Mutating a nanobody against a Flavobacterium lipocalin

The target is a lipocalin family protein from Flavobacterium: MIPLESKWDLVKVGTVVDGVENLTDPPQNASGCRKDYLDLKLDNTATMGDYDSTISACALTETKGIYSRSHNDLTISISGTTQVSDIMNLTNKELKLKNKATGVISVYSR

The starting nanobody, numbered sequentially rather than by an antibody scheme, is: QVQLVESGGGLVQVGGSLRLSCVVSGSTLRGAKLGWYRQAPGKRREMVADINSDGITNYAGSVKGRFTISRDNAKKTSYLQMNNVKPEDTGVYYCRLDVLVPYWGQGTQVTVSS

Folding the sequences together gives this model.
């Protein structure tokens, strides 16, 4: 069984254009800093990490919430917002999510 | 591609009003949280206001009662109405879209002068 619980580094983002995924390097990942991340812990806490290089080279801001999984639906509740994604791929090295409401794709690695 | 473009920044006198707009392209606003943040030189970017998909708003204490955030999902637009502005409101204002991953605009400068 492939574990979902991990610290997942953001490596691609995108959307579907004309039936084809259009994935790019994430603008969220500040140049010269460690990658933004989604940390899904065994106690069902979720932490989103955002690195910012505009003050104090690569300052980290963490936002905490909770997550749950039902089959291929990943629900994350952070900062008063609940978002549901399809788990499009989950391997030992990759987590690929598609936001059900917006269609935004995020690809993570570990 | 998801893009956010702010507009409406500029010079405003103390006590005056200014309305900022943020147009989102490449994504629907449905299910998304929208926010406005600001950054003064040498300081971290700070939350000013946000509004979730249900229309529930939050404000930083320093702007409560003076600023109003709103959204128009059909126009894919977020608004920040800034009333009774103060010198400490000076900074670059950024629009934020939360769709699991945060997207940011390029920012628009607001300068409050006496």

Every structure and binding outcome here is a computational prediction, and none comes from an assay.

1. Problem: Say whether Ser27Asn with Leu100Tyr raises the starting nanobody's predicted binding. Solution: It doesn't; it lowers it sharply. Binder Ser27 only grazes target Thr102 and Val104, while binder Leu100 rests against target Ile76 and hydrogen-bonds through its backbone to target Gln83. The variant has no reliable docking arrangement. Tyrosine may be too bulky here, but the mutations are not separated. The starting nanobody remains the baseline.

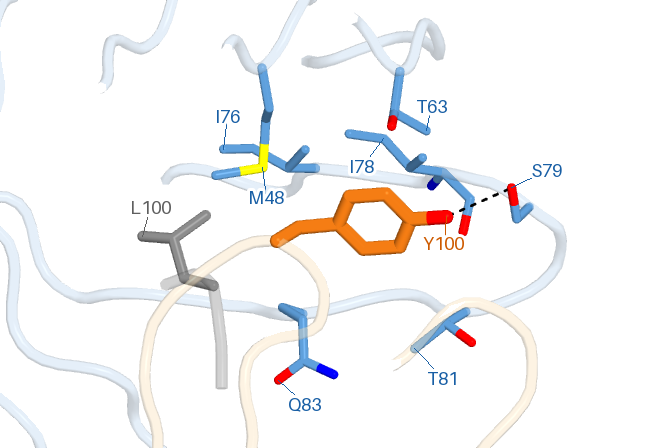
Leu100Tyr near target Ile76, Thr81 and Gln83, with the old side chain gray, the new one orange and target residues blue. Each close-up shows one of several predicted models, with close polar atoms joined by dashes; the discussion ignores those that don't recur across predictions.

2. Problem: True or false: the Tyr103Trp design is predicted to outperform the baseline. Solution: False, it would underperform. Tryptophan keeps tyrosine's contacts with target Pro27 and Gln28 and adds target Val13, but binder Val101 loses touch with target Gln28. The larger ring may disturb its neighbors in the CDR3 loop. Tyr103 stays.

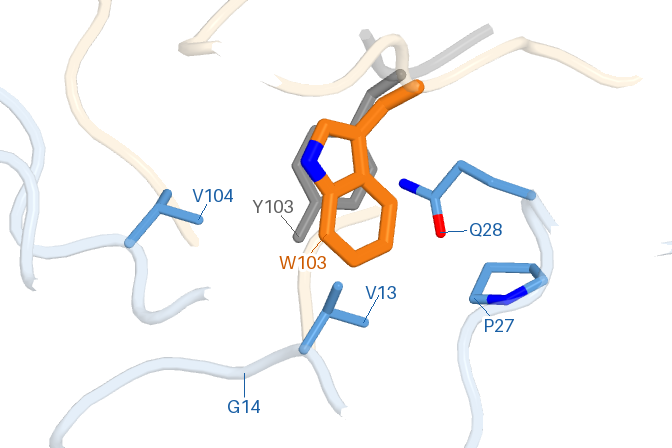
Tyr103Trp beside target Val13, Pro27 and Gln28.

3. Problem: Explain whether Ser27Leu gains or loses predicted affinity relative to the baseline. Solution: It loses affinity. Serine sits at the fringe of target Thr102 and Val104, and with leucine the complex cannot be placed with confidence. This CDR1 position may need a small side chain, which would also fit the asparagine result. Ser27 stays.

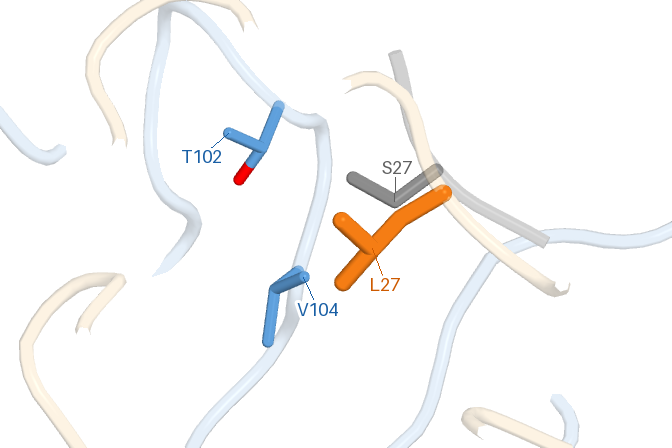
Ser27Leu near target Thr102 and Val104.

4. Problem: Say whether Leu100Tyr with Pro102Tyr raises predicted binding. Solution: It doesn't; binding falls steeply. In the baseline, binder Leu100 meets target Ile76, and binder Pro102 lies against target Gln28 and gives it a backbone hydrogen bond. With two tyrosines, no dependable complex emerges. Either ring could be responsible, and neither is kept.

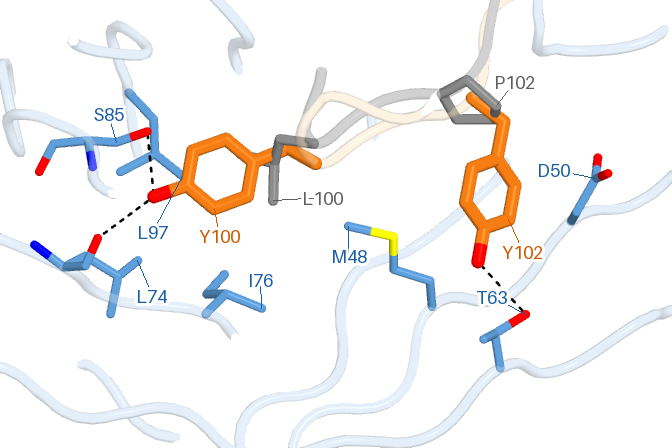
Leu100Tyr and Pro102Tyr near target Met48, Asp50 and Ile76.

5. Problem: True or false: Lys33Arg with Leu100Phe is expected to outperform the baseline. Solution: False, it would fall far short. Binder Lys33 hydrogen-bonds to the backbone of target Ser79 and leans on target Thr81, but the variant's placement is uncertain. Every aromatic tried at binder position 100 accompanies a large loss, suggesting limited room by target Ile76, although none is tested alone. The baseline stands.

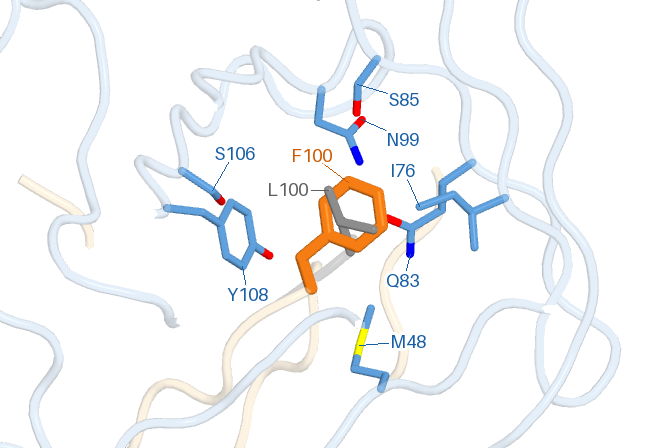
Leu100Phe near target Met48, Ile76 and Gln83.

6. Problem: Explain whether Thr28Ala gains or loses predicted affinity. Solution: Neither; affinity is roughly conserved. Binder Thr28 sits against target Thr102, whereas alanine only brushes target Ala101 and Thr102. The threonine contact apparently contributes little. The mutation is not carried forward.

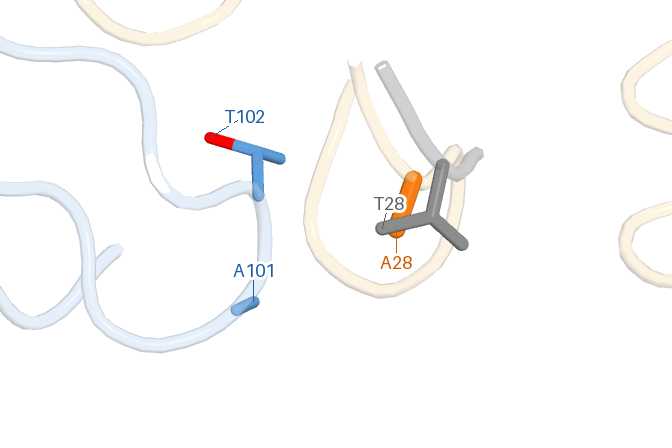
Thr28Ala beside target Ala101 and Thr102.

7. Problem: Say whether Pro102His raises predicted binding. Solution: It does. Histidine preserves proline's packing and backbone hydrogen bond with target Gln28, and the contact changes lie elsewhere. Binder Ser27 settles against target Thr102, and the backbones of binder Arg30 and Gly31 hydrogen-bond to target Gln83 and Thr82, respectively. Binder Asp98 and Leu100 lose their bonds to target Gln83, and binder Val99 leaves target Val104. Histidine may let the loops reseat, though this exchange of contacts does not clearly explain the gain. This design becomes the baseline.

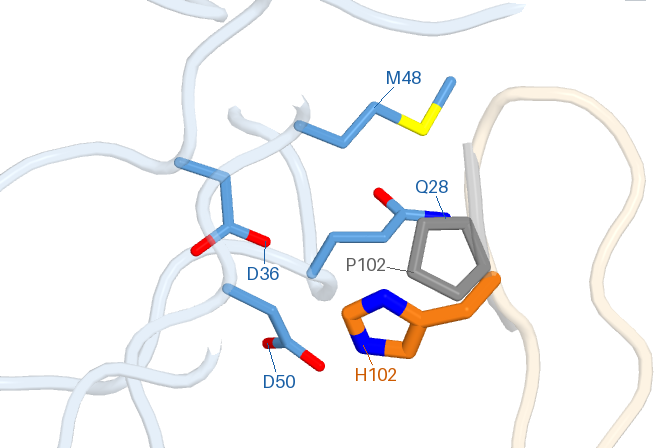
Pro102His near target Gln28, Asp36, Met48 and Asp50.

8. Problem: True or false: Ser53Phe with Tyr103Phe is predicted to outperform the baseline. Solution: False, it would underperform. Binder Ser53, in CDR2, shares a backbone-to-backbone hydrogen bond with target Gly80, which phenylalanine merely skims. Binder Phe103 nestles against target Val104, where tyrosine only grazes that residue and target Gln28. The lost bond may outweigh the closer packing. Neither mutation is kept.

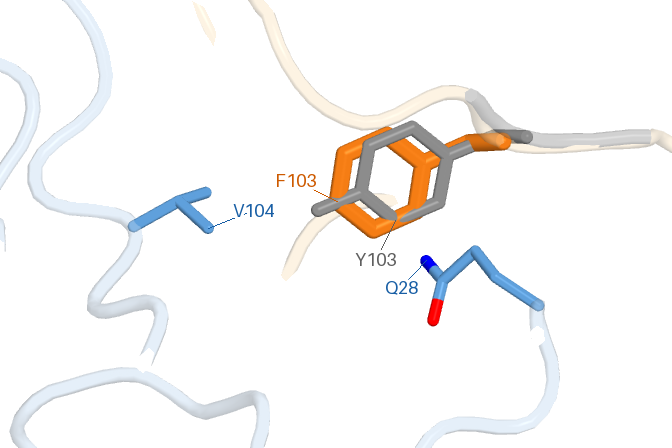
Tyr103Phe beside target Gln28 and Val104.

9. Problem: Explain whether the combination of Gly26Leu, Arg30Gln and Lys33Leu gains or loses predicted affinity. Solution: It gains affinity. In CDR1, Leu26 turns glycine's faint contact with target Thr102 into real packing. Gln30 trades arginine's backbone bond to target Gln83 for contact with target Ala101, and Leu33 trades lysine's bonds to target Ser79 for contact with target Thr81. Binder Thr28 now meets target Ala101 and Thr102, and binder Asn52 bonds to the backbone of target Gly80, while binder Ser27, Gly31 and Ser53 lose their contacts with target Thr102, Thr82 and Gly80, respectively. Nonpolar packing plausibly suits these small target side chains, but no single mutation can take the credit. All three enter the baseline.

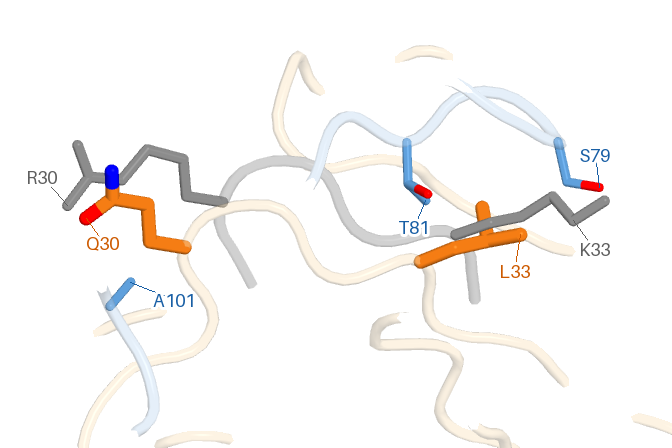
Lys33Leu and Arg30Gln near target Ser79, Thr81 and Ala101.

10. Problem: Say whether Ser53Phe alone raises predicted binding. Solution: It doesn't; binding is about flat. On this baseline neither serine nor phenylalanine has a lasting target contact. With the bond to target Gly80 already gone, there is presumably little to lose, unlike in design 8. Ser53 stays.

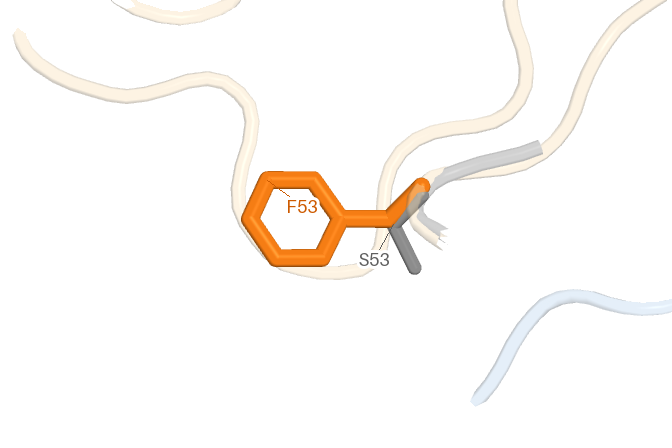
Ser53Phe, with no target residue near enough to be drawn.

11. Problem: True or false: Tyr103Ser is expected to outperform the baseline. Solution: False, it would do far worse. Binder Tyr103 makes only light contact with target Val13, Gln28 and Val104, yet serine leaves no trustworthy docked structure. Those contacts hardly explain so large a loss; the ring may also support CDR3 or shield the target's valines from water. The baseline is unchanged.

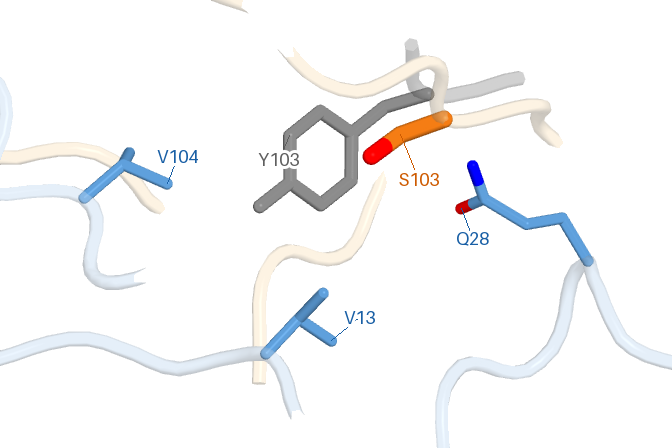
Tyr103Ser near target Val13, Gln28 and Val104.

12. Problem: Explain whether the combination of Thr28Leu, Asn52Gln and Tyr103Gln gains or loses predicted affinity. Solution: It loses a great deal. Binder Thr28 lies against target Ala101 and Thr102, binder Asn52 bonds to target Gly80, and binder Tyr103 skirts target Val13 and Val104. The variant cannot be docked reliably. Removing the ring might suffice, as in design 11, but the other mutations could contribute. None is kept.

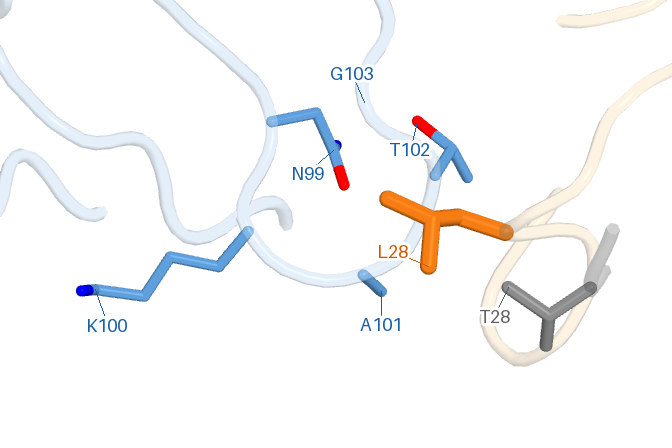
Thr28Leu near target Ala101 and Thr102, with the variant superimposed on the baseline's pose.

13. Problem: Say whether Thr28Ser with Tyr103Phe raises predicted binding. Solution: It does. Binder Ser28 touches target Ala101 and Thr102 more lightly than threonine, while binder Phe103 turns tyrosine's glancing contacts into close ones with target Val13 and Val104. Binder Leu26 also reaches target Val104, and binder Val101 reaches target Val13. A ring without a hydroxyl plausibly suits these valines, but it is never tested alone, and design 8 loses with it on another baseline and with another partner. Both mutations join the baseline.

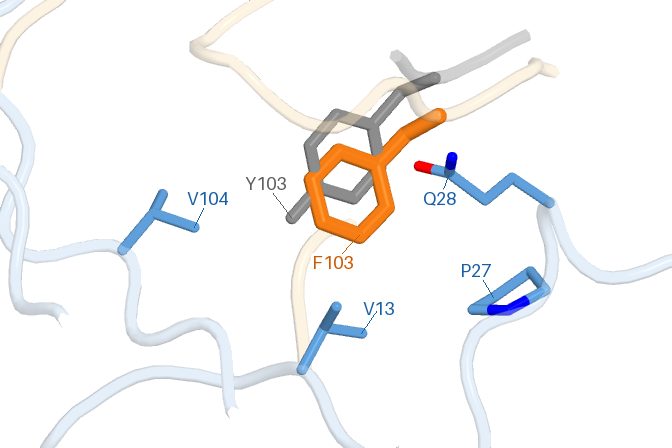
Tyr103Phe among target Val13, Pro27, Gln28 and Val104.

14. Problem: True or false: Gln30Val with Val99His is predicted to outperform the baseline. Solution: False, it would underperform by a wide margin. Binder Val30 meets target Ala101 just as glutamine does. Binder His99 retains valine's contact with target Val104, adds packing with target Gln83 and Asn99, and hydrogen-bonds to target Gln83 and Thr102, while binder Gly31 loses its backbone bond to target Gln83. Added contacts need not help: burying a polar ring may cost more than its bonds return, though Val30 could share the blame. The baseline holds.

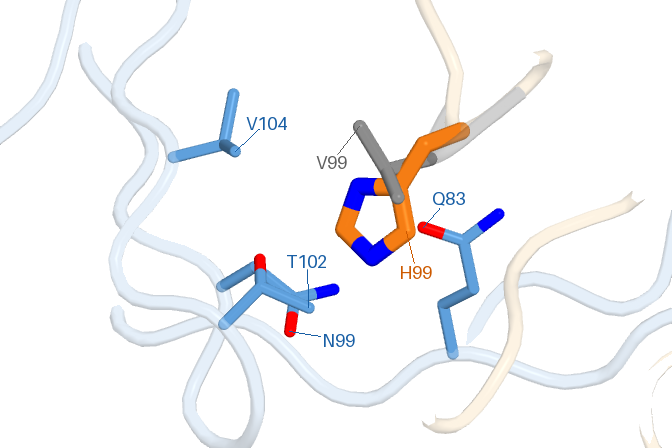
Val99His among target Gln83, Asn99, Thr102 and Val104.

15. Problem: Explain whether Ser28Gly with Leu33Gln gains or loses predicted affinity. Solution: It loses affinity. Glycine, like serine, only brushes target Ala101 and Thr102. Glutamine replaces leucine's packing against target Thr81 with faint contacts to that residue and target Ser79, although binder Leu100 regains its backbone bond to target Gln83. Weaker packing is a likely cause, and glycine may also loosen CDR1. Neither mutation is kept.

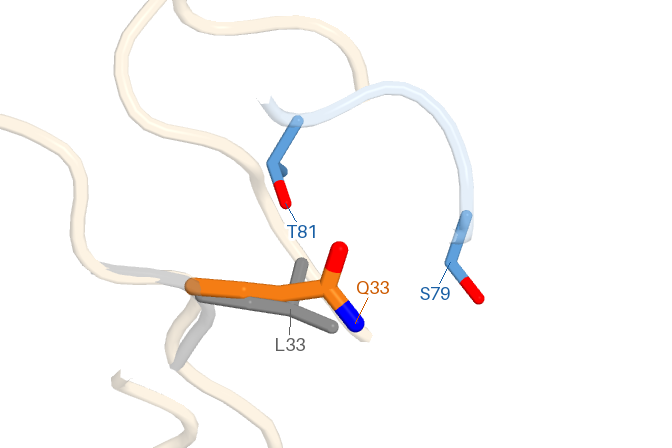
Leu33Gln beside target Ser79 and Thr81.

16. Problem: Say whether Gln30Asp with His102Leu raises predicted binding. Solution: It doesn't; it lowers it greatly. Aspartate slackens glutamine's contact with target Ala101. Leucine gives up histidine's packing and backbone bond with target Gln28 and lies against target Met48 and Asp50, while binder Val101 leaves target Val13. In the framework, binder Gln39 gains a hydrogen bond to target Thr54, and binder Arg45 a salt bridge and backbone bond to target Asp52. These apparently cannot repay the losses, and both mutations are dropped.

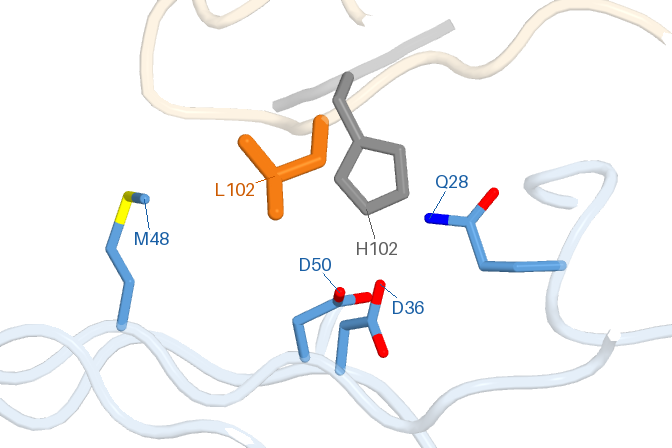
His102Leu near target Gln28, Asp36, Met48 and Asp50.

The best design is number 13, which carries Gly26Leu, Thr28Ser, Arg30Gln, Lys33Leu, Pro102His and Tyr103Phe. It has a confidently modelled interface and is predicted to bind far better than the starting nanobody: QVQLVESGGGLVQVGGSLRLSCVVSLSSLQGALLGWYRQAPGKRREMVADINSDGITNYAGSVKGRFTISRDNAKKTSYLQMNNVKPEDTGVYYCRLDVLVHFWGQGTQVTVSS

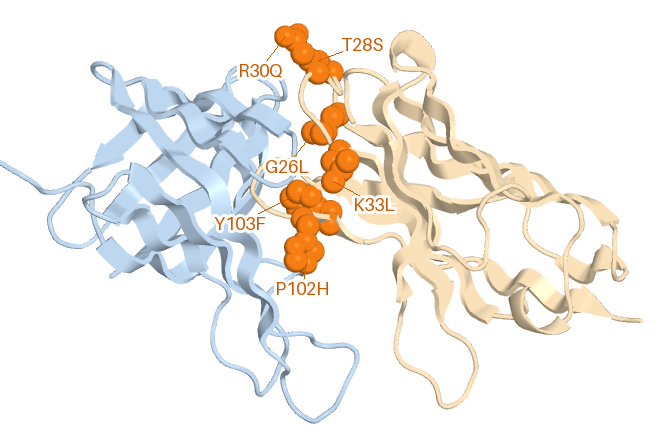
The whole final complex, with the target pale blue, the binder pale orange and side chains that differ from the start as orange spheres.

What does this target want from a binder? The predictions favor a largely nonpolar CDR3 against its strands: Val99 at target Val104, Leu100 at target Ile76, Val101 at target Leu10 and Val13, and a ring, here Phe103, across target Val13 and Val104. Binder His102 holds the packing and backbone bond with target Gln28. In CDR1 they favor, as a group, Leu26 at target Thr102 and Val104, an uncharged Gln30 at target Ala101 and Leu33 at target Thr81, with small residues at positions 27 and 28. Binder Gly31 supplies a backbone bond to target Gln83, and framework Arg44 and Arg45 rest against target Ile55 and Thr54.

Tested singly, leucine at binder position 27 and tryptophan or serine at 103 are predicted to weaken binding. Aromatics at 100, histidine at 99, leucine at 102, aspartate at 30 and glutamine at 33 are also disfavored, though only on evidence from combined mutations. Overall, the predictions favor snug packing by moderately sized side chains over extra bulk or additional polar bonds.